Interviewer: The target is a DUF1816 domain-containing protein from Pleurocapsales.

Target sequence: MMTIDRSSDSSIDGKYWWVEIVTANPQCIYYFGPFQSSQEAQTMGPGYIEDLQAEGAKEIQASIKYCNPKQLTIFEGESC

Starting antibody Fv, with heavy (HC) and light (LC) chains each numbered sequentially: VH: EVQLVESGGGLVQPGGSLRLSCAASGYTFTSHRMNWVRQAPGKGLEWMGWIDPSSGRTIYADSVKGRFTFSLDTSKSTAYLQMNSLRAEDTAVYYCARSDELGSLDYWGQGTLVTVSS VL: DIQMTQSPSSLSASVGDRVTITCKASQNIWILLAWYQQKPGKAPKALIYSADNLESGVPYRFSGSGSGTDFTLTISSLQPEDFATYYCQQSLILPYTFGQGTKVEIK

Co-folded model of the target and the binder:
Amino acid sequence: MMTIDRSSDSSIDGKYWWVEIVTANPQCIYYFGPFQSSQEAQTMGPGYIEDLQAEGAKEIQASIKYCNPKQLTIFEGESC
Amino acid sequence: EVQLVESGGGLVQPGGSLRLSCAASGYTFTSHRMNWVRQAPGKGLEWMGWIDPSSGRTIYADSVKGRFTFSLDTSKSTAYLQMNSLRAEDTAVYYCARSDELGSLDYWGQGTLVTVSS
Amino acid sequence: DIQMTQSPSSLSASVGDRVTITCKASQNIWILLAWYQQKPGKAPKALIYSADNLESGVPYRFSGSGSGTDFTLTISSLQPEDFATYYCQQSLILPYTFGQGTKVEIK
Repeated sequence: MMTIDRSSDSSIDGKYWWVEIVTANPQCIYYFGPFQSSQEAQTMGPGYIEDLQAEGAKEIQASIKYCNPKQLTIFEGESC
Repeated sequence: EVQLVESGGGLVQPGGSLRLSCAASGYTFTSHRMNWVRQAPGKGLEWMGWIDPSSGRTIYADSVKGRFTFSLDTSKSTAYLQMNSLRAEDTAVYYCARSDELGSLDYWGQGTLVTVSS
Repeated sequence: DIQMTQSPSSLSASVGDRVTITCKASQNIWILLAWYQQKPGKAPKALIYSADNLESGVPYRFSGSGSGTDFTLTISSLQPEDFATYYCQQSLILPYTFGQGTKVEIK
């Protein structure tokens, strides 16, 4: 079920919607955003996933998260 | 209104080649990706990949990568599927289907049968 | 690849019955799940996109629900023209994958 979109609202707690993509080869965590709503993230997310797959990323798991990430790319095994 | 019409199917020997066409009408050809989906007799659906008419970018499923090639003629609003090194397991009805960026296949052609047999 | 598993593989039902078909994804696909209807000798026809949105011209007796990994197609009152095979399809992760199909037959 989709969450009702309230994209016109300001963020109350400094959090926004992001697409979190976890990959292998390379082992990374990517955050794409910010988005004002989960619906916006859902609409934009497949393009980011597709780009990573075209670049050879493997074992992709993608989640929509309401958060405030400190790093937008985290390379597992090294600091990103 | 939106119409997709496949053609070019037929009987071909193993190791042979065949080119299928998908003529599109009723919408702006570059606004949607063109997908190829096949269905072996009595079996389910298998996505083979897509081509994006706005960029020429392609994505192939592993089962056909290296043997099959997608292409376009945008002046004719037509997508093509070139099939090489055909095998018996490629025997199927081949559909073209368009999608938006979210990957739902909203319009399908009628399909064209490809039979690979000695 | 994301596996899509439909249940049941087939069912028999009478006109007027409520029919429910489930589709389970091997990992979270958000709501990027579509449903298709296919009659023998015909191309698939799109029914539902993004889990719960009816395609234009699809009767309101069809509905979809679910998110994440568990999805359902419901036909509230089965009609004679609804006897067909139904497929789900995910579009979050390439390659796009379909369920194995659910055949709905006359009881």

Designer: Every structure and binding effect here is a computer prediction, not a measurement.

Interviewer: Does the binder bind the target better with HC Arg57Pro and LC Trp30Phe?

Designer: No, it is predicted to bind far worse. In the starting design, our baseline, HC Arg57 in CDR-H2 forms salt bridges with the target's Glu50 and Asp51. LC Trp30 in CDR-L1 lies across the target's helix residues Gln42, Gly45, Pro46 and Ile49 and strand residues Val19, Ala62 and Ile64, hydrogen bonding to the Ala62 backbone. The variant has no reliable pose. Proline lacks the charge and phenylalanine the ring NH, so either could be responsible.

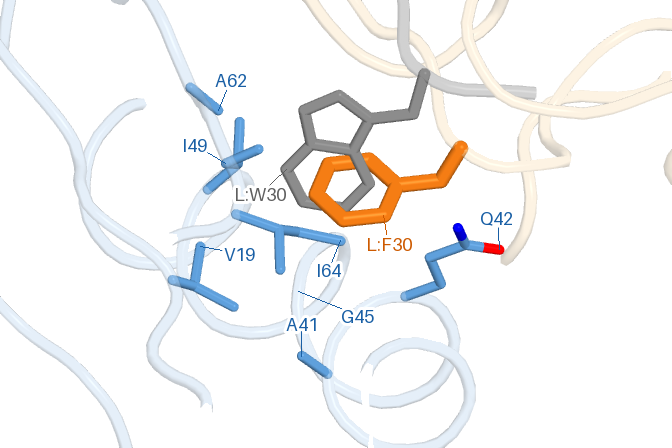
LC Trp30Phe near the target's Val19, Gln42, Ile49, Ala62 and Ile64, with the old side chain gray, the new one orange and target residues blue. Each close-up shows one of several predicted models, with close polar atoms joined by dashes; only those that persist from model to model count as bonds in the text.

Interviewer: Do LC Trp30Val and LC Leu92Ala weaken binding?

Designer: Yes, sharply, according to the prediction. LC Leu92 in CDR-L3 rests against the target's Ile49, which LC Trp30 also touches. Both replacements shrink the side chain, probably leaving that hydrophobic patch poorly covered, though the variant's placement is uncertain.

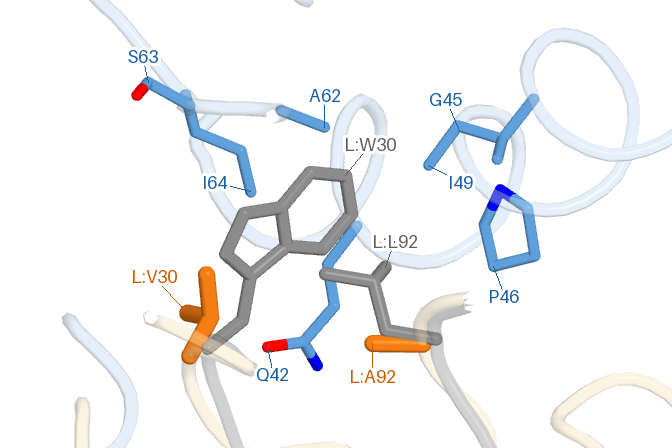
LC Trp30Val and Leu92Ala, laid onto the baseline pose, near the target's Pro46, Ile49, Ala62 and Ile64.

Interviewer: With HC Arg57Leu and LC Ile93Leu, does the binder become less sticky toward the target?

Designer: Yes, it is modelled as much less sticky. LC Ile93 in CDR-L3 contacts the target's loop residue Ile60, and leucine keeps its greasy character. Removing the HC Arg57 charge seems the harsher replacement, but without a trustworthy pose that remains a guess.

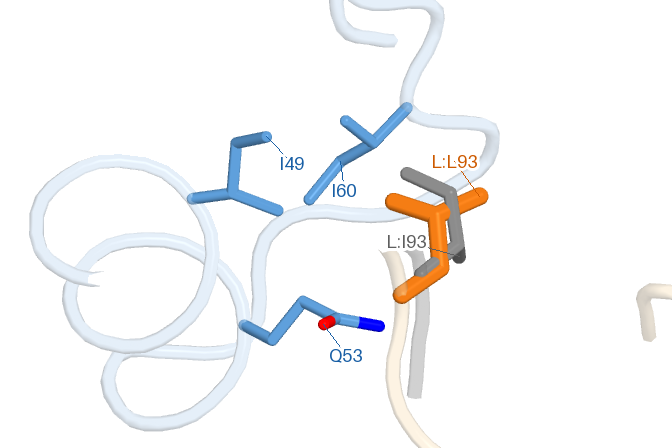
LC Ile93Leu near the target's Ile49, Gln53 and Ile60.

Interviewer: Is the variant with HC Arg33Met and HC Leu102Met better, worse or the same as the baseline?

Designer: Far worse in predicted binding. HC Arg33 in CDR-H1 also forms a salt bridge to the target's Glu50, while HC Leu102 in CDR-H3 leans on its Pro46. No convincing complex emerges. Methionine can imitate leucine's bulk but not arginine's charge, so I suspect the lost ion pair.

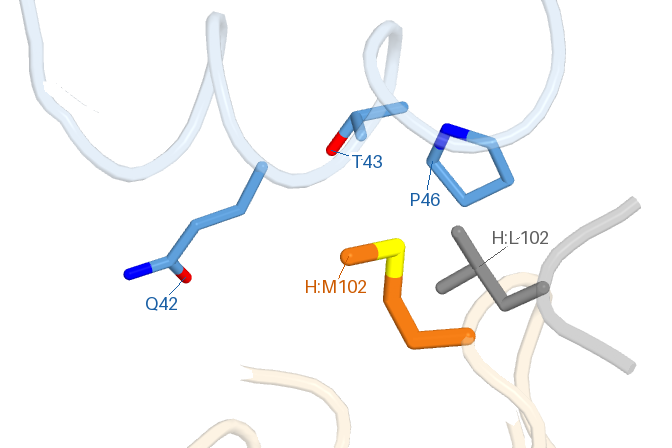
HC Leu102Met near the target's Gln42, Thr43 and Pro46.

Interviewer: Briefly: LC Trp30Tyr with LC Leu94His, and binding?

Designer: They are predicted to impair it severely. LC Leu94 in CDR-L3 sits against the target's Gln53 and hydrogen bonds to it through its own backbone. The variant cannot be placed with confidence. Tyrosine may cover too little of the surface under LC Trp30, although the more polar histidine could also contribute.

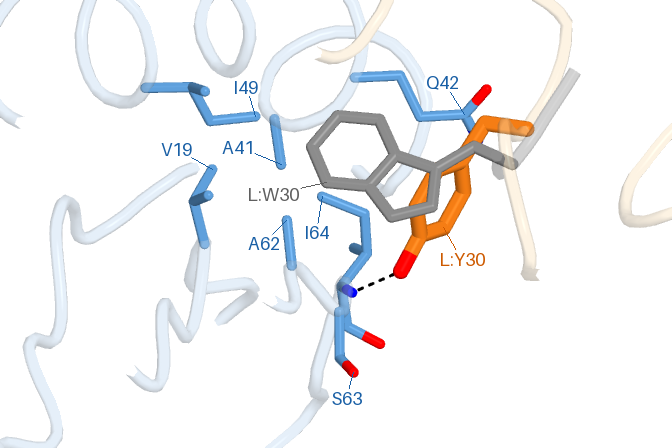
LC Trp30Tyr near the target's Val19, Gln42, Ile49, Ala62 and Ile64.

Interviewer: Does the binder do better with LC Ile31Thr and LC Leu94Phe?

Designer: Yes, predicted binding is better. In CDR-L1, LC Ile31 only grazes the target's Gln42, whereas threonine hydrogen bonds to it. LC Phe94 keeps the contacts with the target's Gln53 and also reaches Glu50, plausibly because a flat ring lies well along the carbon stems of those side chains. Either could supply the gain, and both enter the baseline.

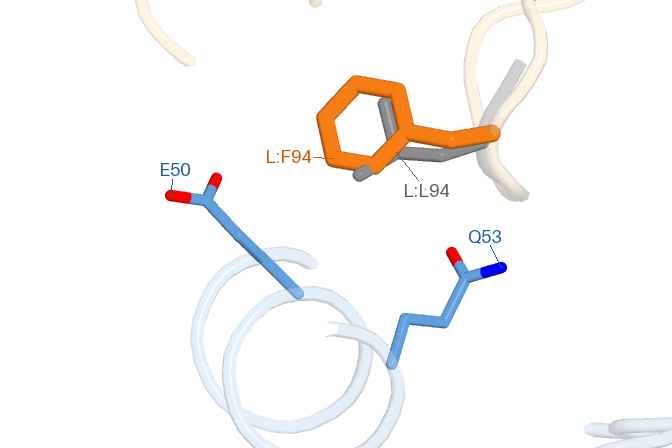
LC Leu94Phe beside the target's Glu50 and Gln53.

Interviewer: Do HC Arg57Leu and LC Phe94Leu weaken binding?

Designer: Yes, they are expected to. HC Leu57 makes no lasting contact, so the arginine's salt bridges go, and LC Leu94 keeps only its backbone bond to the target's Gln53. HC Trp50 in CDR-H2 also loses its packing against the target's Glu50. Stripping partners from that glutamate probably explains the decline.

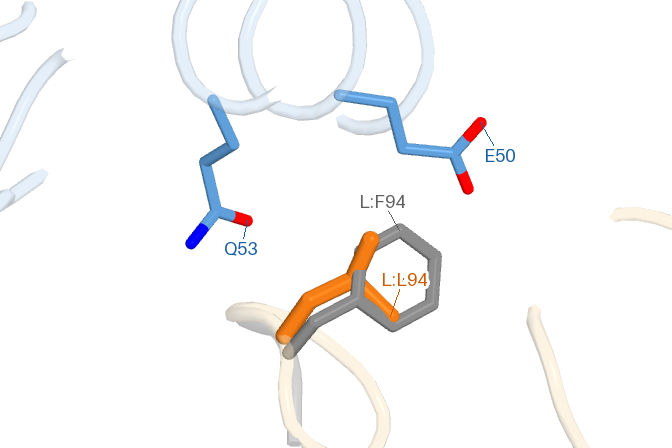
LC Phe94Leu beside the target's Glu50 and Gln53.

Interviewer: Is the binder less sticky with LC Gln27Ile and LC Leu32Phe?

Designer: Yes, far less in the prediction. Both sit in CDR-L1. LC Gln27 hydrogen bonds to the backbone of the target's Ile60, which isoleucine merely brushes. LC Phe32 presses on the target's Pro46, where leucine hardly reaches in this baseline, but LC Trp30 loses that proline. The new ring may be crowding the tryptophan.

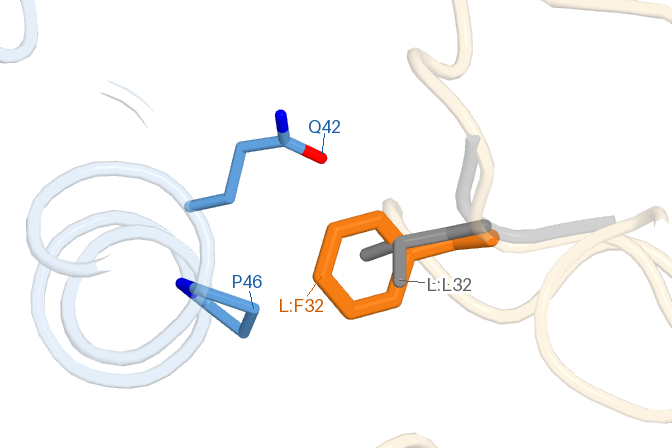
LC Leu32Phe near the target's Gln42 and Pro46.

Interviewer: How do HC Arg33Tyr and HC Arg57Val compare with the baseline: better, worse or the same?

Designer: Much worse, as computed. Both arginines that pair with the target's Glu50 become neutral, and no dependable pose remains. Presumably a tyrosine hydroxyl and a short hydrophobic branch cannot satisfy this acidic stretch of helix.

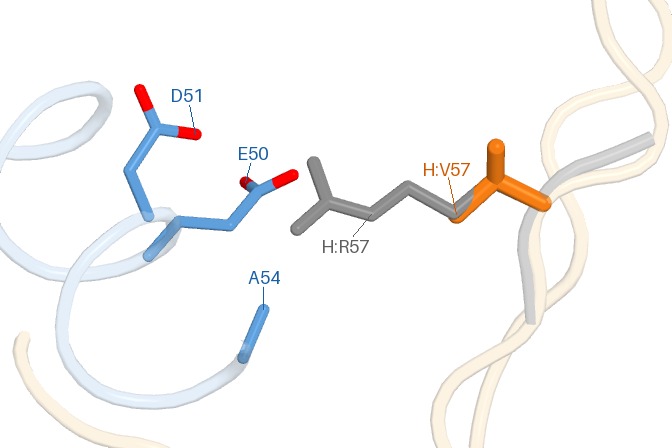
HC Arg57Val, laid onto the baseline pose, near the target's Glu50, Asp51 and Ala54.

Interviewer: Briefly: HC Arg33Lys plus LC Leu92Phe?

Designer: Predicted binding is badly impaired, and the pose is unresolved. Lysine keeps the charge but lacks arginine's broad, flat group for gripping the target's Glu50. Phenylalanine may be too bulky where LC Leu92 meets the target's Ile49. This step cannot separate those explanations.

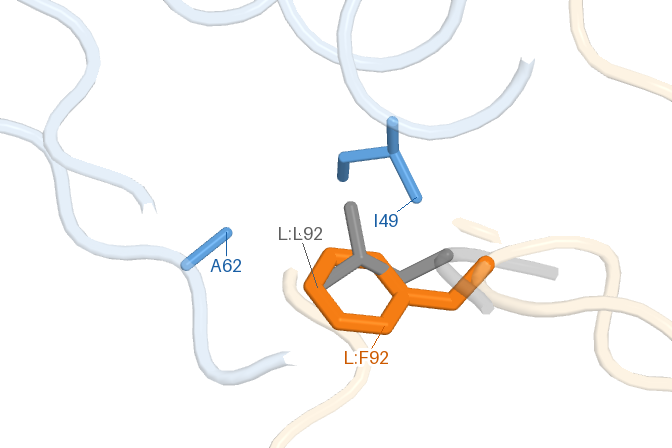
LC Leu92Phe near the target's Ile49 and Ala62.

Interviewer: Is binding better with LC Leu32Phe and LC Phe94Glu?

Designer: No, it is predicted to be far worse. LC Glu94 keeps the backbone bond to the target's Gln53 but puts a negative charge beside Glu50, which likely repels it. LC Phe32 again gains the target's Pro46, and LC Ile93 picks up Ile49, while LC Trp30 loses both. That repeat strengthens my suspicion of crowding.

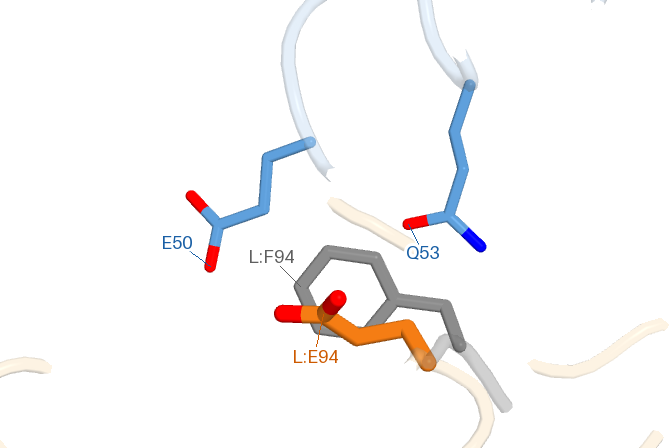
LC Phe94Glu beside the target's Glu50 and Gln53.

Interviewer: Do HC Arg57Ser and LC Leu92Ile weaken binding?

Designer: Yes, the predicted drop is large. LC Ile92 touches the target's Ile49 as leucine does. HC Ser57, however, holds nothing consistently, and HC Trp50 again loses the target's Glu50. That points toward the missing arginine, which may also help seat the tryptophan.

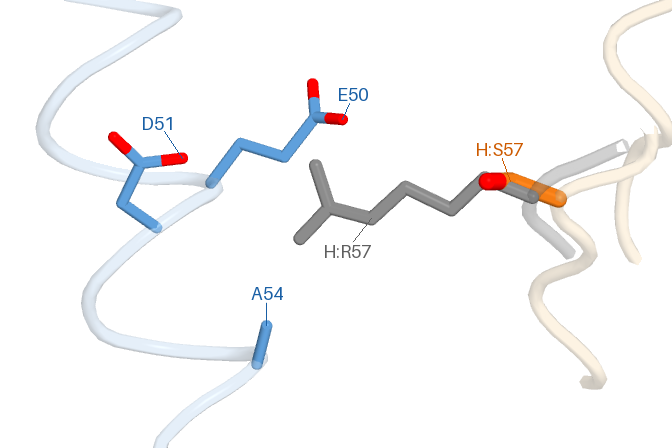
HC Arg57Ser near the target's Glu50, Asp51 and Ala54.

Interviewer: With HC Arg57Ser and LC Leu32Trp, does the binder become less sticky?

Designer: Yes, far less sticky by prediction. Serine again removes the salt bridges, while tryptophan adds considerable bulk where LC Leu32 skims the target's Pro46. With no credible pose, I cannot tell whether that bulk adds to the damage.

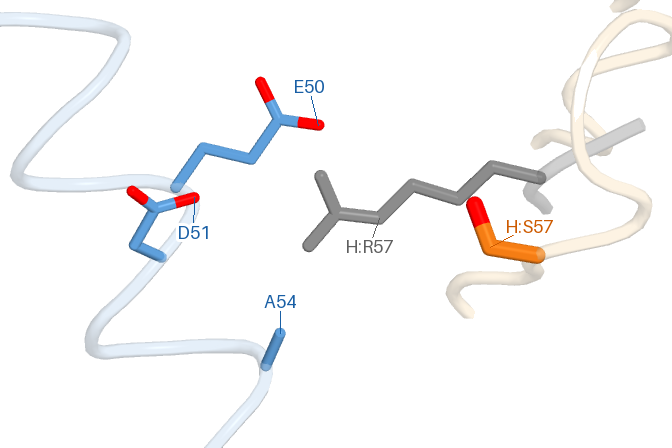
HC Arg57Ser beside the target's Glu50, Asp51 and Ala54.

Interviewer: Are HC Leu102Trp and LC Trp30Ile better, worse or the same for binding?

Designer: Far worse, in the model. Of the broad patch under LC Trp30, isoleucine retains only the target's Gln42 and Ile64, and the hydrogen bond to Ala62 disappears. HC Trp102 gives up leucine's contact with the target's Pro46, though LC Leu32 now settles there. HC Arg57 also loses the target's Asp51. The shrunken footprint at LC position 30 looks the likeliest cause.

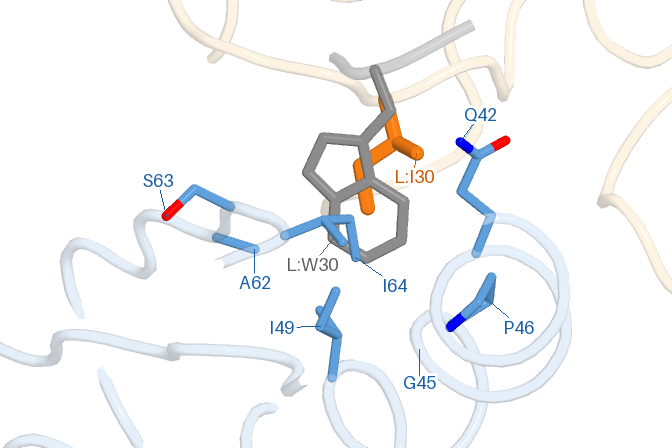
LC Trp30Ile near the target's Gln42, Pro46, Ile49, Ala62 and Ile64.

Interviewer: Briefly: what do LC Thr31His and LC Leu92Pro do to binding?

Designer: They impair it greatly in the prediction. The baseline's LC Thr31 hydrogen bonds to the target's Gln42, and LC Leu92 covers its Ile49. Histidine may fit poorly and proline may distort CDR-L3, but the modelled complex is too uncertain to show either.

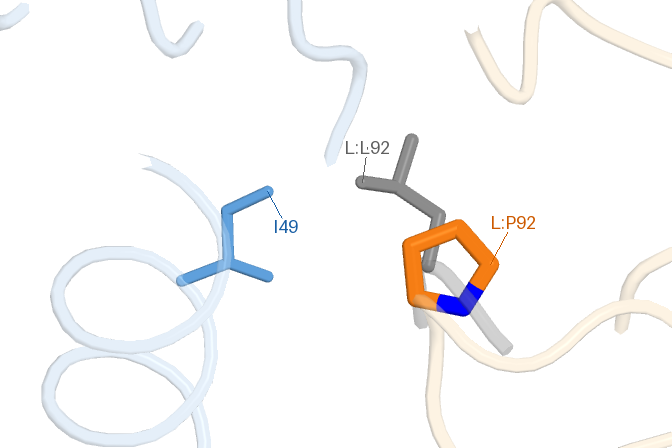
LC Leu92Pro, laid onto the baseline pose, near the target's Ile49.

Interviewer: Does the binder bind better with HC Glu101Lys and LC Thr31Ile?

Designer: No, it is predicted to bind about the same, so the baseline stays. HC Glu101 in CDR-H3 has no stable contact, and lysine only skims the target's Pro46. LC Ile31 trades the hydrogen bond to the target's Gln42 for packing. Both positions seem tolerant, unless the effects cancel. That hints that LC Phe94 supplies more of the earlier gain than LC Thr31.

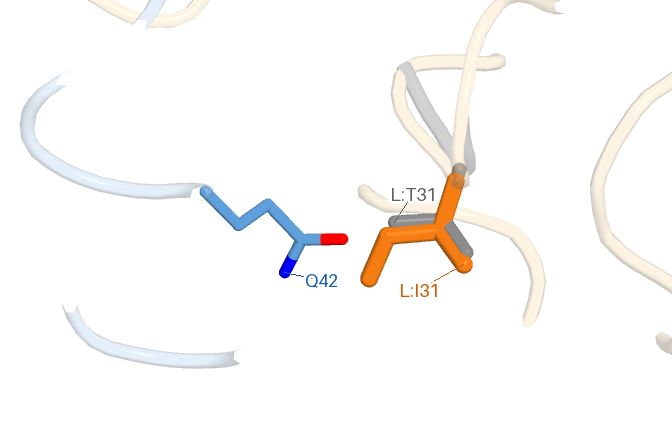
LC Thr31Ile beside the target's Gln42.

Interviewer: Do HC Ser99Ala and LC Phe94Tyr weaken binding?

Designer: No, they are predicted to strengthen it, and both join the baseline. LC Tyr94 preserves the ring's packing on the target's Glu50 and Gln53 and the backbone bond to Gln53, and adds a hydrogen bond to Glu50. The gain comes despite HC Arg57 losing the target's Asp51. Tyrosine's hydroxyl is the visible explanation, since neither residue at HC position 99 in CDR-H3 steadily touches the target, but alanine could help indirectly.

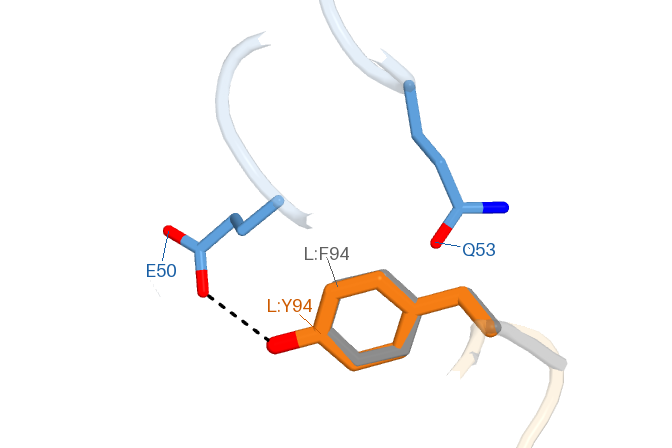
LC Phe94Tyr beside the target's Glu50 and Gln53.

Interviewer: With HC Leu102Asn and LC Tyr94Trp, is the binder less sticky?

Designer: Yes, it is expected to be less sticky. LC Trp94 keeps its hold on the target's Gln53 and adds a hydrogen bond there, but loses both packing and hydrogen bonding with Glu50. HC Asn102 drops leucine's faint contacts with the target's Gln42, Thr43 and Pro46. I infer that engaging Glu50 is worth more than another bond to Gln53, though the asparagine may share the blame.

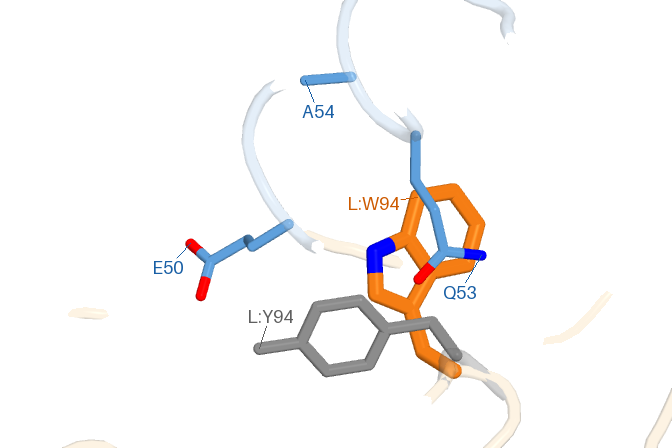
LC Tyr94Trp near the target's Glu50, Gln53 and Ala54.

Interviewer: Which design comes out best overall?

Designer: The one that differs from the start by HC Ser99Ala, LC Ile31Thr and LC Leu94Tyr. Its predicted binding is far better than the starting design's, and its interface is modelled with confidence.

Final sequence: VH: EVQLVESGGGLVQPGGSLRLSCAASGYTFTSHRMNWVRQAPGKGLEWMGWIDPSSGRTIYADSVKGRFTFSLDTSKSTAYLQMNSLRAEDTAVYYCARADELGSLDYWGQGTLVTVSS VL: DIQMTQSPSSLSASVGDRVTITCKASQNIWTLLAWYQQKPGKAPKALIYSADNLESGVPYRFSGSGSGTDFTLTISSLQPEDFATYYCQQSLIYPYTFGQGTKVEIK

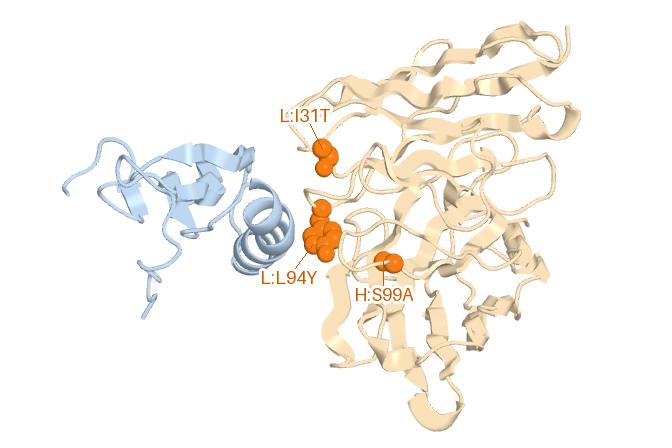
The whole final complex, with the target pale blue, the binder pale orange and side chains that differ from the start as orange spheres.

Interviewer: What does this target want from a binder?

Designer: The predictions favor two anchors, with the caution that every step pairs replacements, so no single effect is isolated. One anchor surrounds the target's Glu50: arginines at HC positions 33 and 57 supply salt bridges, HC Trp50 supplies packing, and LC position 94 does best with a tyrosine that hydrogen bonds to Glu50 while lying against Gln53. The salt bridge to the target's Asp51 appears dispensable.

The other anchor is LC Trp30, whose large ring spans the target's helix and strands and bonds to the Ala62 backbone. Around it, the predictions favor medium aliphatic side chains at LC positions 92 and 93 for the target's Ile49 and Ile60, and a hydrogen-bonding glutamine at LC position 27. LC position 31 seems to accept threonine or isoleucine.

They disfavor replacing either arginine, even with lysine at HC position 33, shrinking LC Trp30, putting a bulky ring at LC position 32, or bringing a negative charge close to the target's Glu50.